# Side chains at the interface of a minibinder and a helix-turn-helix protein

The target is a helix-turn-helix domain-containing protein from Bacillaceae.

Target sequence: MGKDKEKTIYIGKVVKRLRKEKGWSQEKVALNSNLDRSYYGEIERNEKAPSLYVTFKLARGFEIEPEDLVREIKESTAFYDVFKDDDDDK

Starting minibinder sequence: QSPYERRAELYTPQEVLDFARRRLPGDPGIEAILQELLAQVQQVAEQQGLPLEDLPDEAEREIDQLYRQFKVDILRYVLQ

Computed backbone of the complex, before any changes:
Amino acid sequence: MGKDKEKTIYIGKVVKRLRKEKGWSQEKVALNSNLDRSYYGEIERNEKAPSLYVTFKLARGFEIEPEDLVREIKESTAFYDVFKDDDDDK
Amino acid sequence: QSPYERRAELYTPQEVLDFARRRLPGDPGIEAILQELLAQVQQVAEQQGLPLEDLPDEAEREIDQLYRQFKVDILRYVLQ
Repeated sequence: MGKDKEKTIYIGKVVKRLRKEKGWSQEKVALNSNLDRSYYGEIERNEKAPSLYVTFKLARGFEIEPEDLVREIKESTAFYDVFKDDDDDK
Repeated sequence: QSPYERRAELYTPQEVLDFARRRLPGDPGIEAILQELLAQVQQVAEQQGLPLEDLPDEAEREIDQLYRQFKVDILRYVLQ
């Protein structure tokens, strides 16, 4: 299903895991990140992919460094498989 | 989409609430709308029998709509 899905990086699994580890509601994460609660919910459900800017806001909201959040995202996405088609086109 | 719905999408619930409180300081109507939101959110969690941090996606979507409607209600009340 990865090849049929729009080629972007969804982070819902990562932010959901981090939120649950802190014992937070979706409202708490959104408040800490200065994001709209409904928009955060869409991100968590993989209905929206966040910009880099929003990803950094989320890192601030979770009180972690942006590079740590990006590392979590890389480990979650099977990073090398996401870009396989780009290698074939070269 | 109504003018209030379009305007509400530009702001977080806290930003809308802060704006309303500055425009009508101490107004009991603003606080009543907020208390209704909080009661409705708590009722969703009670109907699920789960804490707010552990709700299923459909309950979370219902809460999303409550917050969206809260912003609309506040703006309509304050701006008429």

Every structure here is a computed model, and every outcome is a prediction drawn from such models rather than a measurement.

## Helix 4 and the nearby loops

What happens with D to E at position 64, in the binder's helix 4?

Prediction: The modelled interface deteriorates, and the starting design remains the current lead. Binder D64 forms salt bridges with target R37 and R45 and a backbone hydrogen bond with target S38. Glutamate keeps the charge and adds length, but this mutant cannot be placed reliably, so the cause is unclear.

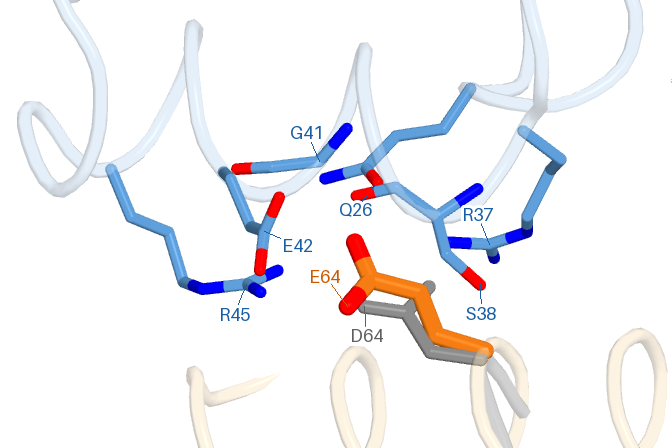
D to E at position 64, overlaid on the earlier pose near target R37, S38 and R45, with the old side chain gray, the new one orange and target residues blue. Throughout, dashed lines are the polar contacts of just the one model drawn; the text follows the consensus of the predictions, so the two can differ.

What if D to E at position 64 comes with L to E at position 38 in helix 3 and E to V at position 53 in the following loop?

Prediction: The modelled interface improves, and all three substitutions pass into the current lead. Binder V53 keeps the backbone hydrogen bond to target R19 and the packing against G23 and W24, while adding packing against K20. Binder E64 bridges target R37 and R45, and binder E38 makes no lasting contact. Valine may suit the hydrocarbon stem of the target lysine, but its contribution is not isolated.

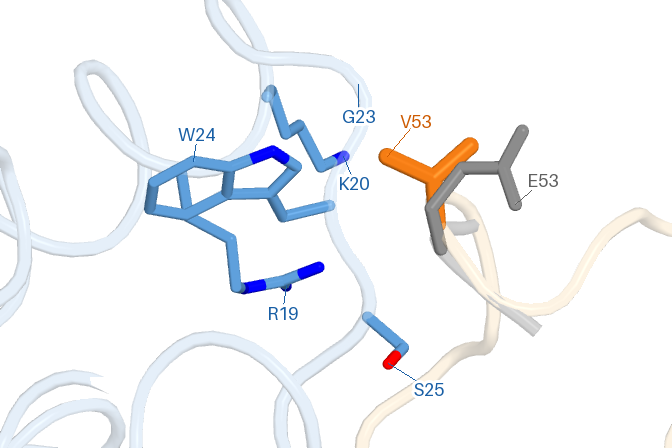
E to V at position 53, beside target R19, K20, G23 and W24.

How does the binder fare with V to E at position 53, plus E to D at position 60 and I to A at position 63 in helix 4?

Prediction: A large predicted loss follows, with no dependable pose. In the current lead, binder E60 forms a salt bridge with target R37, and binder I63 rests against that same arginine. Shortening both side chains may leave it poorly supported.

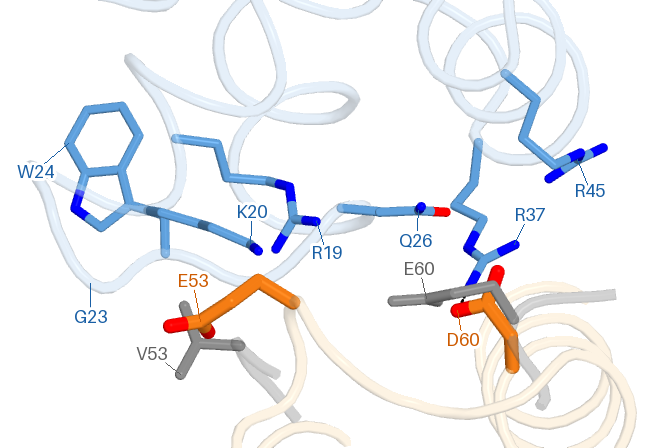
V to E at position 53 and E to D at position 60, with target K20, Q26 and R37.

What comes of D to Q at position 57, Y to I at position 67 and K to Y at position 71, all in helix 4?

Prediction: The modelled interaction gets much weaker. Binder D57 lies against target R45, binder Y67 against target E27 and R37, and binder K71 pairs with target D36. Removing two charges and the ring at position 67 could disturb all these contacts, though the new arrangement is uncertain.

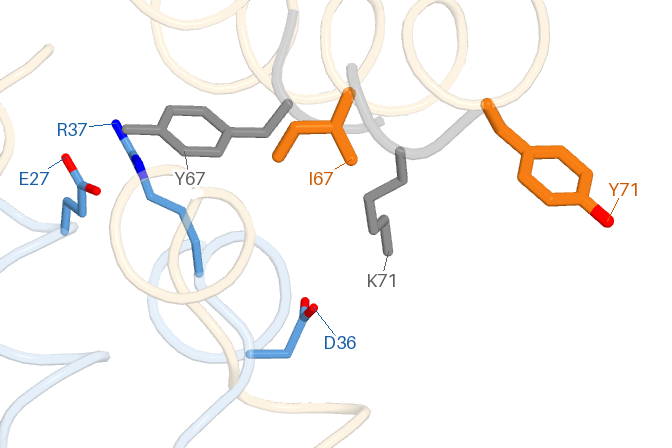
K to Y at position 71 and Y to I at position 67, overlaid on the earlier pose near target E27, D36 and R37.

What about T to K at position 12, in the first loop, with D to Y at position 57 and R to N at position 61 in helix 4?

Prediction: The modelled interface deteriorates sharply. In the current lead, binder T12 touches target D36, while binder R61 lies along target R45 and forms a salt bridge with target E47. Short, neutral asparagine cannot supply that bridge, but without a trustworthy pose any of the substitutions could be responsible.

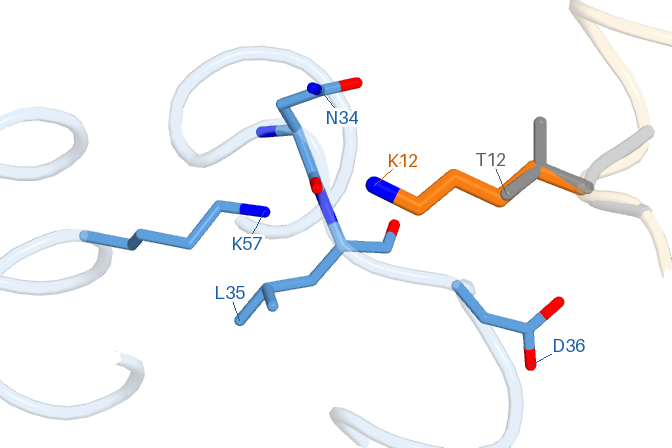
T to K at position 12, overlaid on the earlier pose near target N34, L35 and D36.

What follows from E to Q at positions 36 and 46 in helix 3, together with V to A at position 53?

Prediction: This is a predicted loss, and the mutant's placement is unresolved. Neither binder glutamate contacts the target steadily, although neutralizing them could reduce attraction to its basic residues. Alanine also offers less surface than valine to target K20.

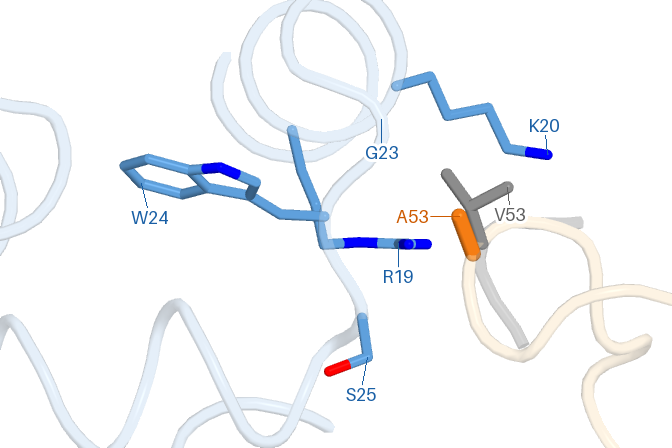
V to A at position 53, beside target R19, K20 and W24.

How does helix 4 respond to D to L at position 57, E to G at position 60 and E to L at position 64?

Prediction: The predicted loss is large. No reliable pose emerges, but three acidic side chains facing target R37 and R45 are gone, and neither leucine nor glycine can form a salt bridge. Glycine may also loosen the helix.

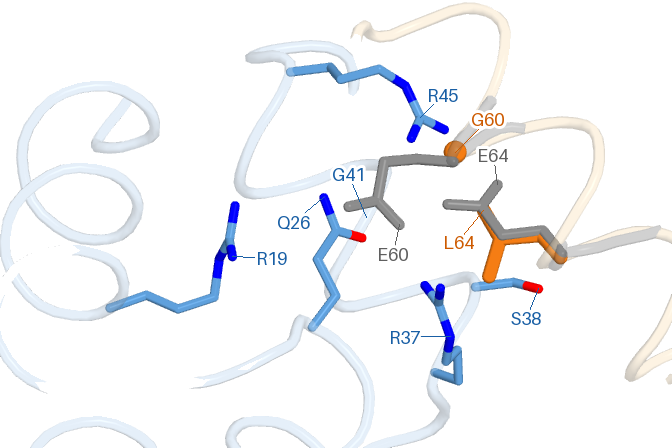
E to L at position 64 and E to G at position 60, overlaid on the earlier pose near target Q26, R37 and R45.

What is the effect of Y to K at position 11 and D to E at position 54, both in loops, with R to Y at position 61?

Prediction: The modelled interaction becomes far weaker, leaving the docking uncertain. In the current lead, binder Y11 only grazes target D36, whereas binder D54 and R61 pair with target K20 and E47, respectively. Tyrosine lacks the charge for the E47 bridge, which is one plausible cause.

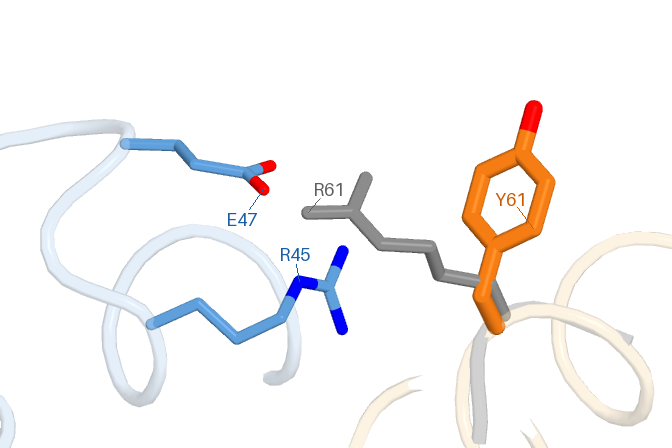
R to Y at position 61, overlaid on the earlier pose near target R45 and E47.

What happens when R to L at position 7, in helix 1, joins V to A at position 53 and E to D at position 64?

Prediction: The modelled interface holds about level, and the current lead is retained. Binder position 7 makes no steady contact either way. Binder A53 loses the packing against target K20 but keeps the backbone hydrogen bond to R19. Binder D64 still bridges target R37 and R45, and binder E60 gains a backbone hydrogen bond to R37. Both shorter interface residues seem tolerable in this setting.

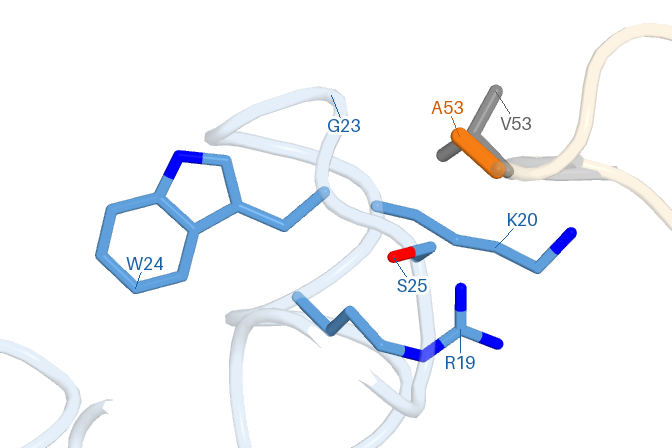
V to A at position 53, with target R19, K20, G23 and W24.

## Helix 3, helix 4 and the loop between them

What does V to R at position 41, in helix 3, do alone?

Prediction: The modelled interface deteriorates greatly. Binder V41 has no regular contact with the target, and the arginine mutant cannot be positioned with confidence, so contacts do not explain the result.

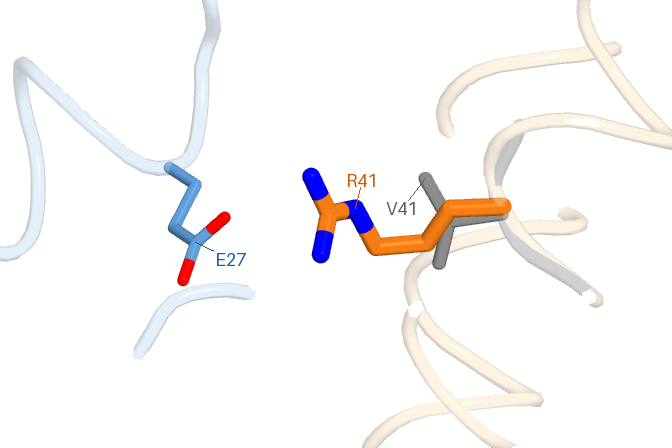
V to R at position 41, overlaid on the earlier pose near target E27.

What if V to E at position 53 is combined with I to A at position 63 and E to D at position 64?

Prediction: The result is a large predicted loss, with no settled pose. Binder E53 and D64 both occur in the starting design, so suspicion falls on A63, which offers target R37 less packing surface than isoleucine. That remains an inference, since valine's contact with target K20 is also at stake.

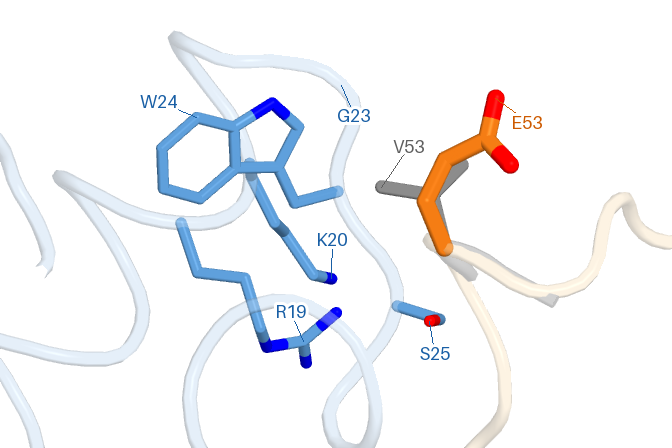
V to E at position 53, near target R19, K20 and W24.

How do L to D at position 52 and V to E at position 53, both in the loop, fare with E to D at position 60?

Prediction: The modelled interaction weakens greatly. Binder L52 brushes target R19 and S25, and binder V53 covers target K20, G23 and W24. Adjacent acids may suit this patch poorly, and binder D60 may fall short of target R37, but the mutant's geometry is too uncertain to tell.

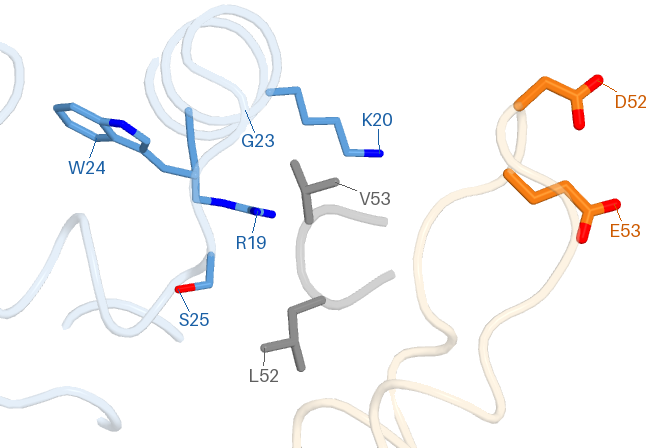
V to E at position 53 and L to D at position 52, overlaid on the earlier pose near target R19, K20 and S25.

What results from E to Y at position 60, I to V at position 63 and E to F at position 64?

Prediction: The mutant shows a steep predicted loss and no credible placement. Aromatic rings can stack on arginine, yet here they apparently fail to replace the salt bridges that the binder glutamates make to target R37 and R45.

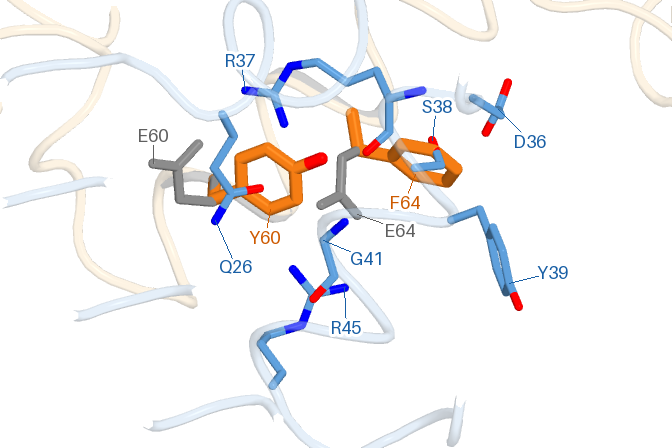
E to Y at position 60 and E to F at position 64, overlaid on the earlier pose near target Q26, R37 and R45.

What does L to F at position 52, in the loop, do by itself?

Prediction: The modelled interaction gets stronger, and F52 joins the current lead. Like leucine, the ring only skims target R19 and S25, and binder D54 loses its salt bridge to target K20. The contacts do not account for the gain, though a larger hydrophobic side chain might help shape the loop.

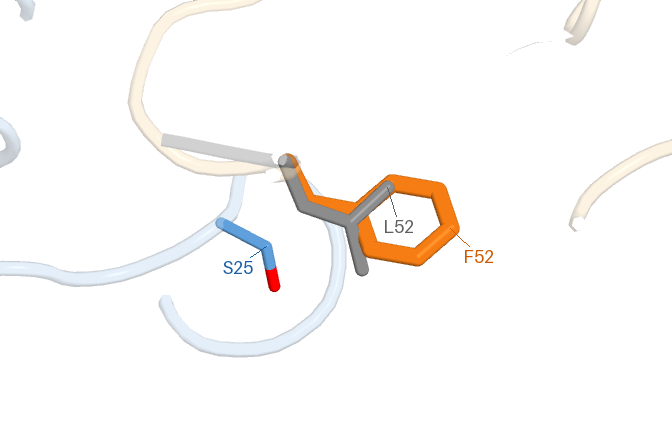
L to F at position 52, beside target S25.

What about P to F at position 13 in helix 2, V to R at position 41 in helix 3 and P to S at position 51 in the loop?

Prediction: The modelled interface improves greatly, and the current lead takes on all three substitutions. Binder R41 now lies against target E27 and forms a salt bridge with it. Binder F13, like the proline before it, grazes target D36, and binder S51 makes no steady contact.

Elsewhere, binder D54 regains its bridge to target K20, binder E64 adds packing against target R37, and binder D57 loses a bridge to target K16. Binder E60 comes close to target E27, a repulsion that R41 may offset. Because the arginine alone gives a large predicted loss in an earlier background, any benefit seems to depend on binder F52, the proline replacements or both.

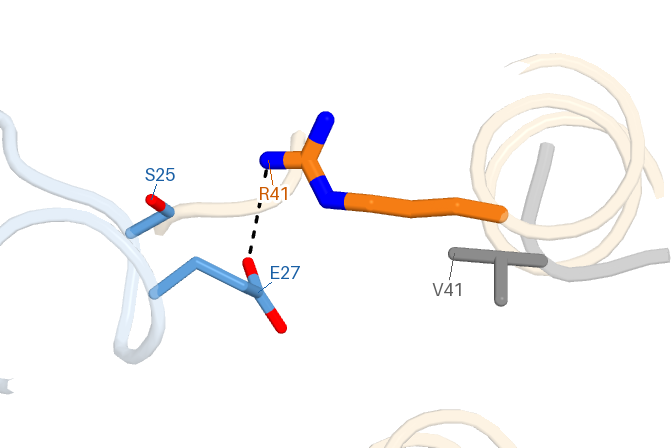
V to R at position 41, with target S25 and E27.

## Outlying positions and the contact face of helix 4

What follows from R to L at position 7 in helix 1, with Q to R at position 35 and A to S at position 39 in helix 3?

Prediction: The modelled interaction is essentially unchanged, and the substitutions are not kept. None of these binder positions touches the target consistently before or after, which fits the neutral outcome.

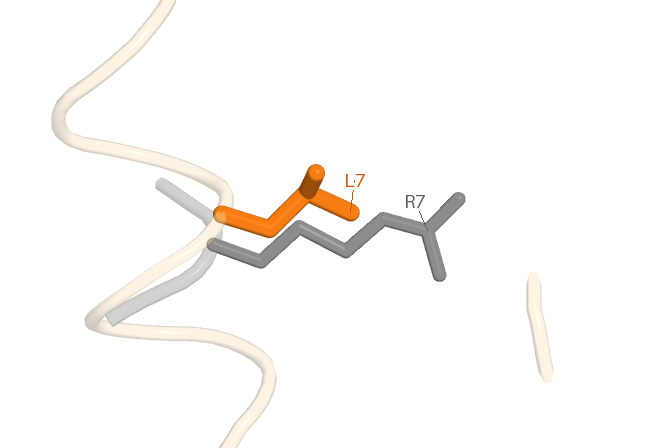
R to L at position 7, with no target residue close enough to be drawn.

How does the binder respond to R to Q at position 61, I to V at position 63 and Y to I at position 67?

Prediction: The modelled interface deteriorates severely. Binder Q61 still touches target R45 and removes a close pairing of positive charges, but it loses the salt bridge to target E47. Binder I67 keeps contact with target R37 but not E27, while position 63 stays marginal. Binder R68 also loses its hydrogen bond to target S38. The lost contacts appear to outweigh the relief from repulsion.

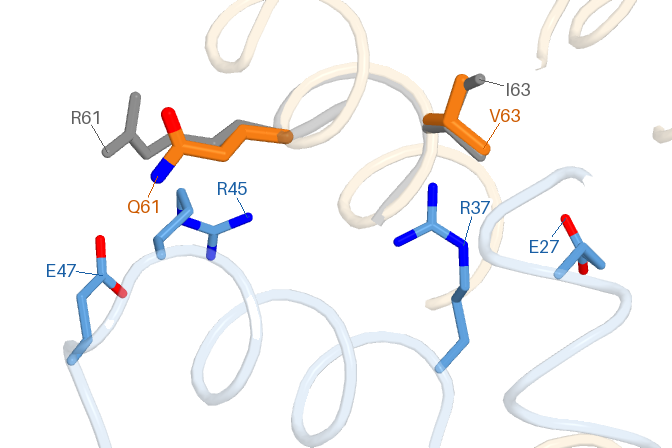
R to Q at position 61 and I to V at position 63, with target E27, R37, R45 and E47.

What happens with F to Y at position 13, R to E at position 61 and E to S at position 64?

Prediction: There is a large predicted loss. Binder Y13 gains a backbone hydrogen bond to target D36. Binder E61 bridges to target R45 but now sits near the like charge of E47. Binder S64 offers hydrogen bonds to target R37 and S38 in place of glutamate's salt bridges.

Nearby, binder D57 gains a bridge to target K16 while binder D54 loses its bridge to target K20. The new contacts seem not to compensate for disrupting the charge pattern at positions 61 and 64.

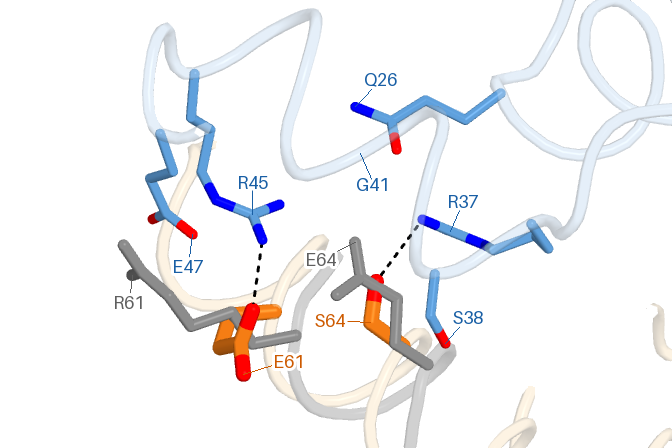
E to S at position 64 and R to E at position 61, with target R37, S38, R45 and E47.

## The whole interface

The best design overall is the current lead, with a large predicted gain over the start and a confidently modelled interface. Its new residues are F13, E38, R41, S51, F52, V53 and E64.

Final sequence: QSPYERRAELYTFQEVLDFARRRLPGDPGIEAILQELEAQRQQVAEQQGLSFVDLPDEAEREIEQLYRQFKVDILRYVLQ

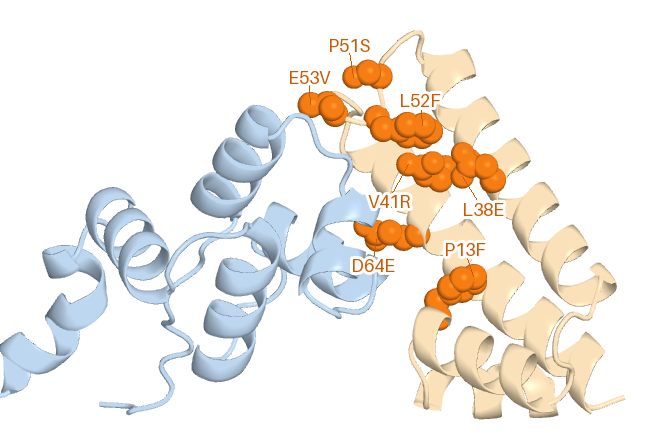
The final complex, with the target pale blue, the binder pale orange and side chains that differ from the start as orange spheres.

What does this target want from a binder?

The predictions favor a helix 4 with matched charges: acids at binder positions 60 and 64 for target R37 and R45, and arginine at 61 for target E47. Glutamate is favored at 60, while either acid can serve at 64, depending on the background. Binder Y67 supplies broad packing against target E27 and R37, and binder R68 hydrogen bonds to target S38.

In the preceding loop, the models favor phenylalanine at 52, a compact nonpolar residue at 53 and aspartate at 54, set against the target stretch from R19 to S25. Binder R41 provides a partner for target E27, but is favored only in the mutants that also carry F13, S51 and F52.

The predictions disfavor replacing the acids at 60 and 64 with uncharged residues, removing the positive charge at 61, shrinking positions 63 and 67, and making positions 52 and 53 acidic. These warnings come from combined substitutions, so they describe unfavorable patterns more firmly than the cost of any single residue.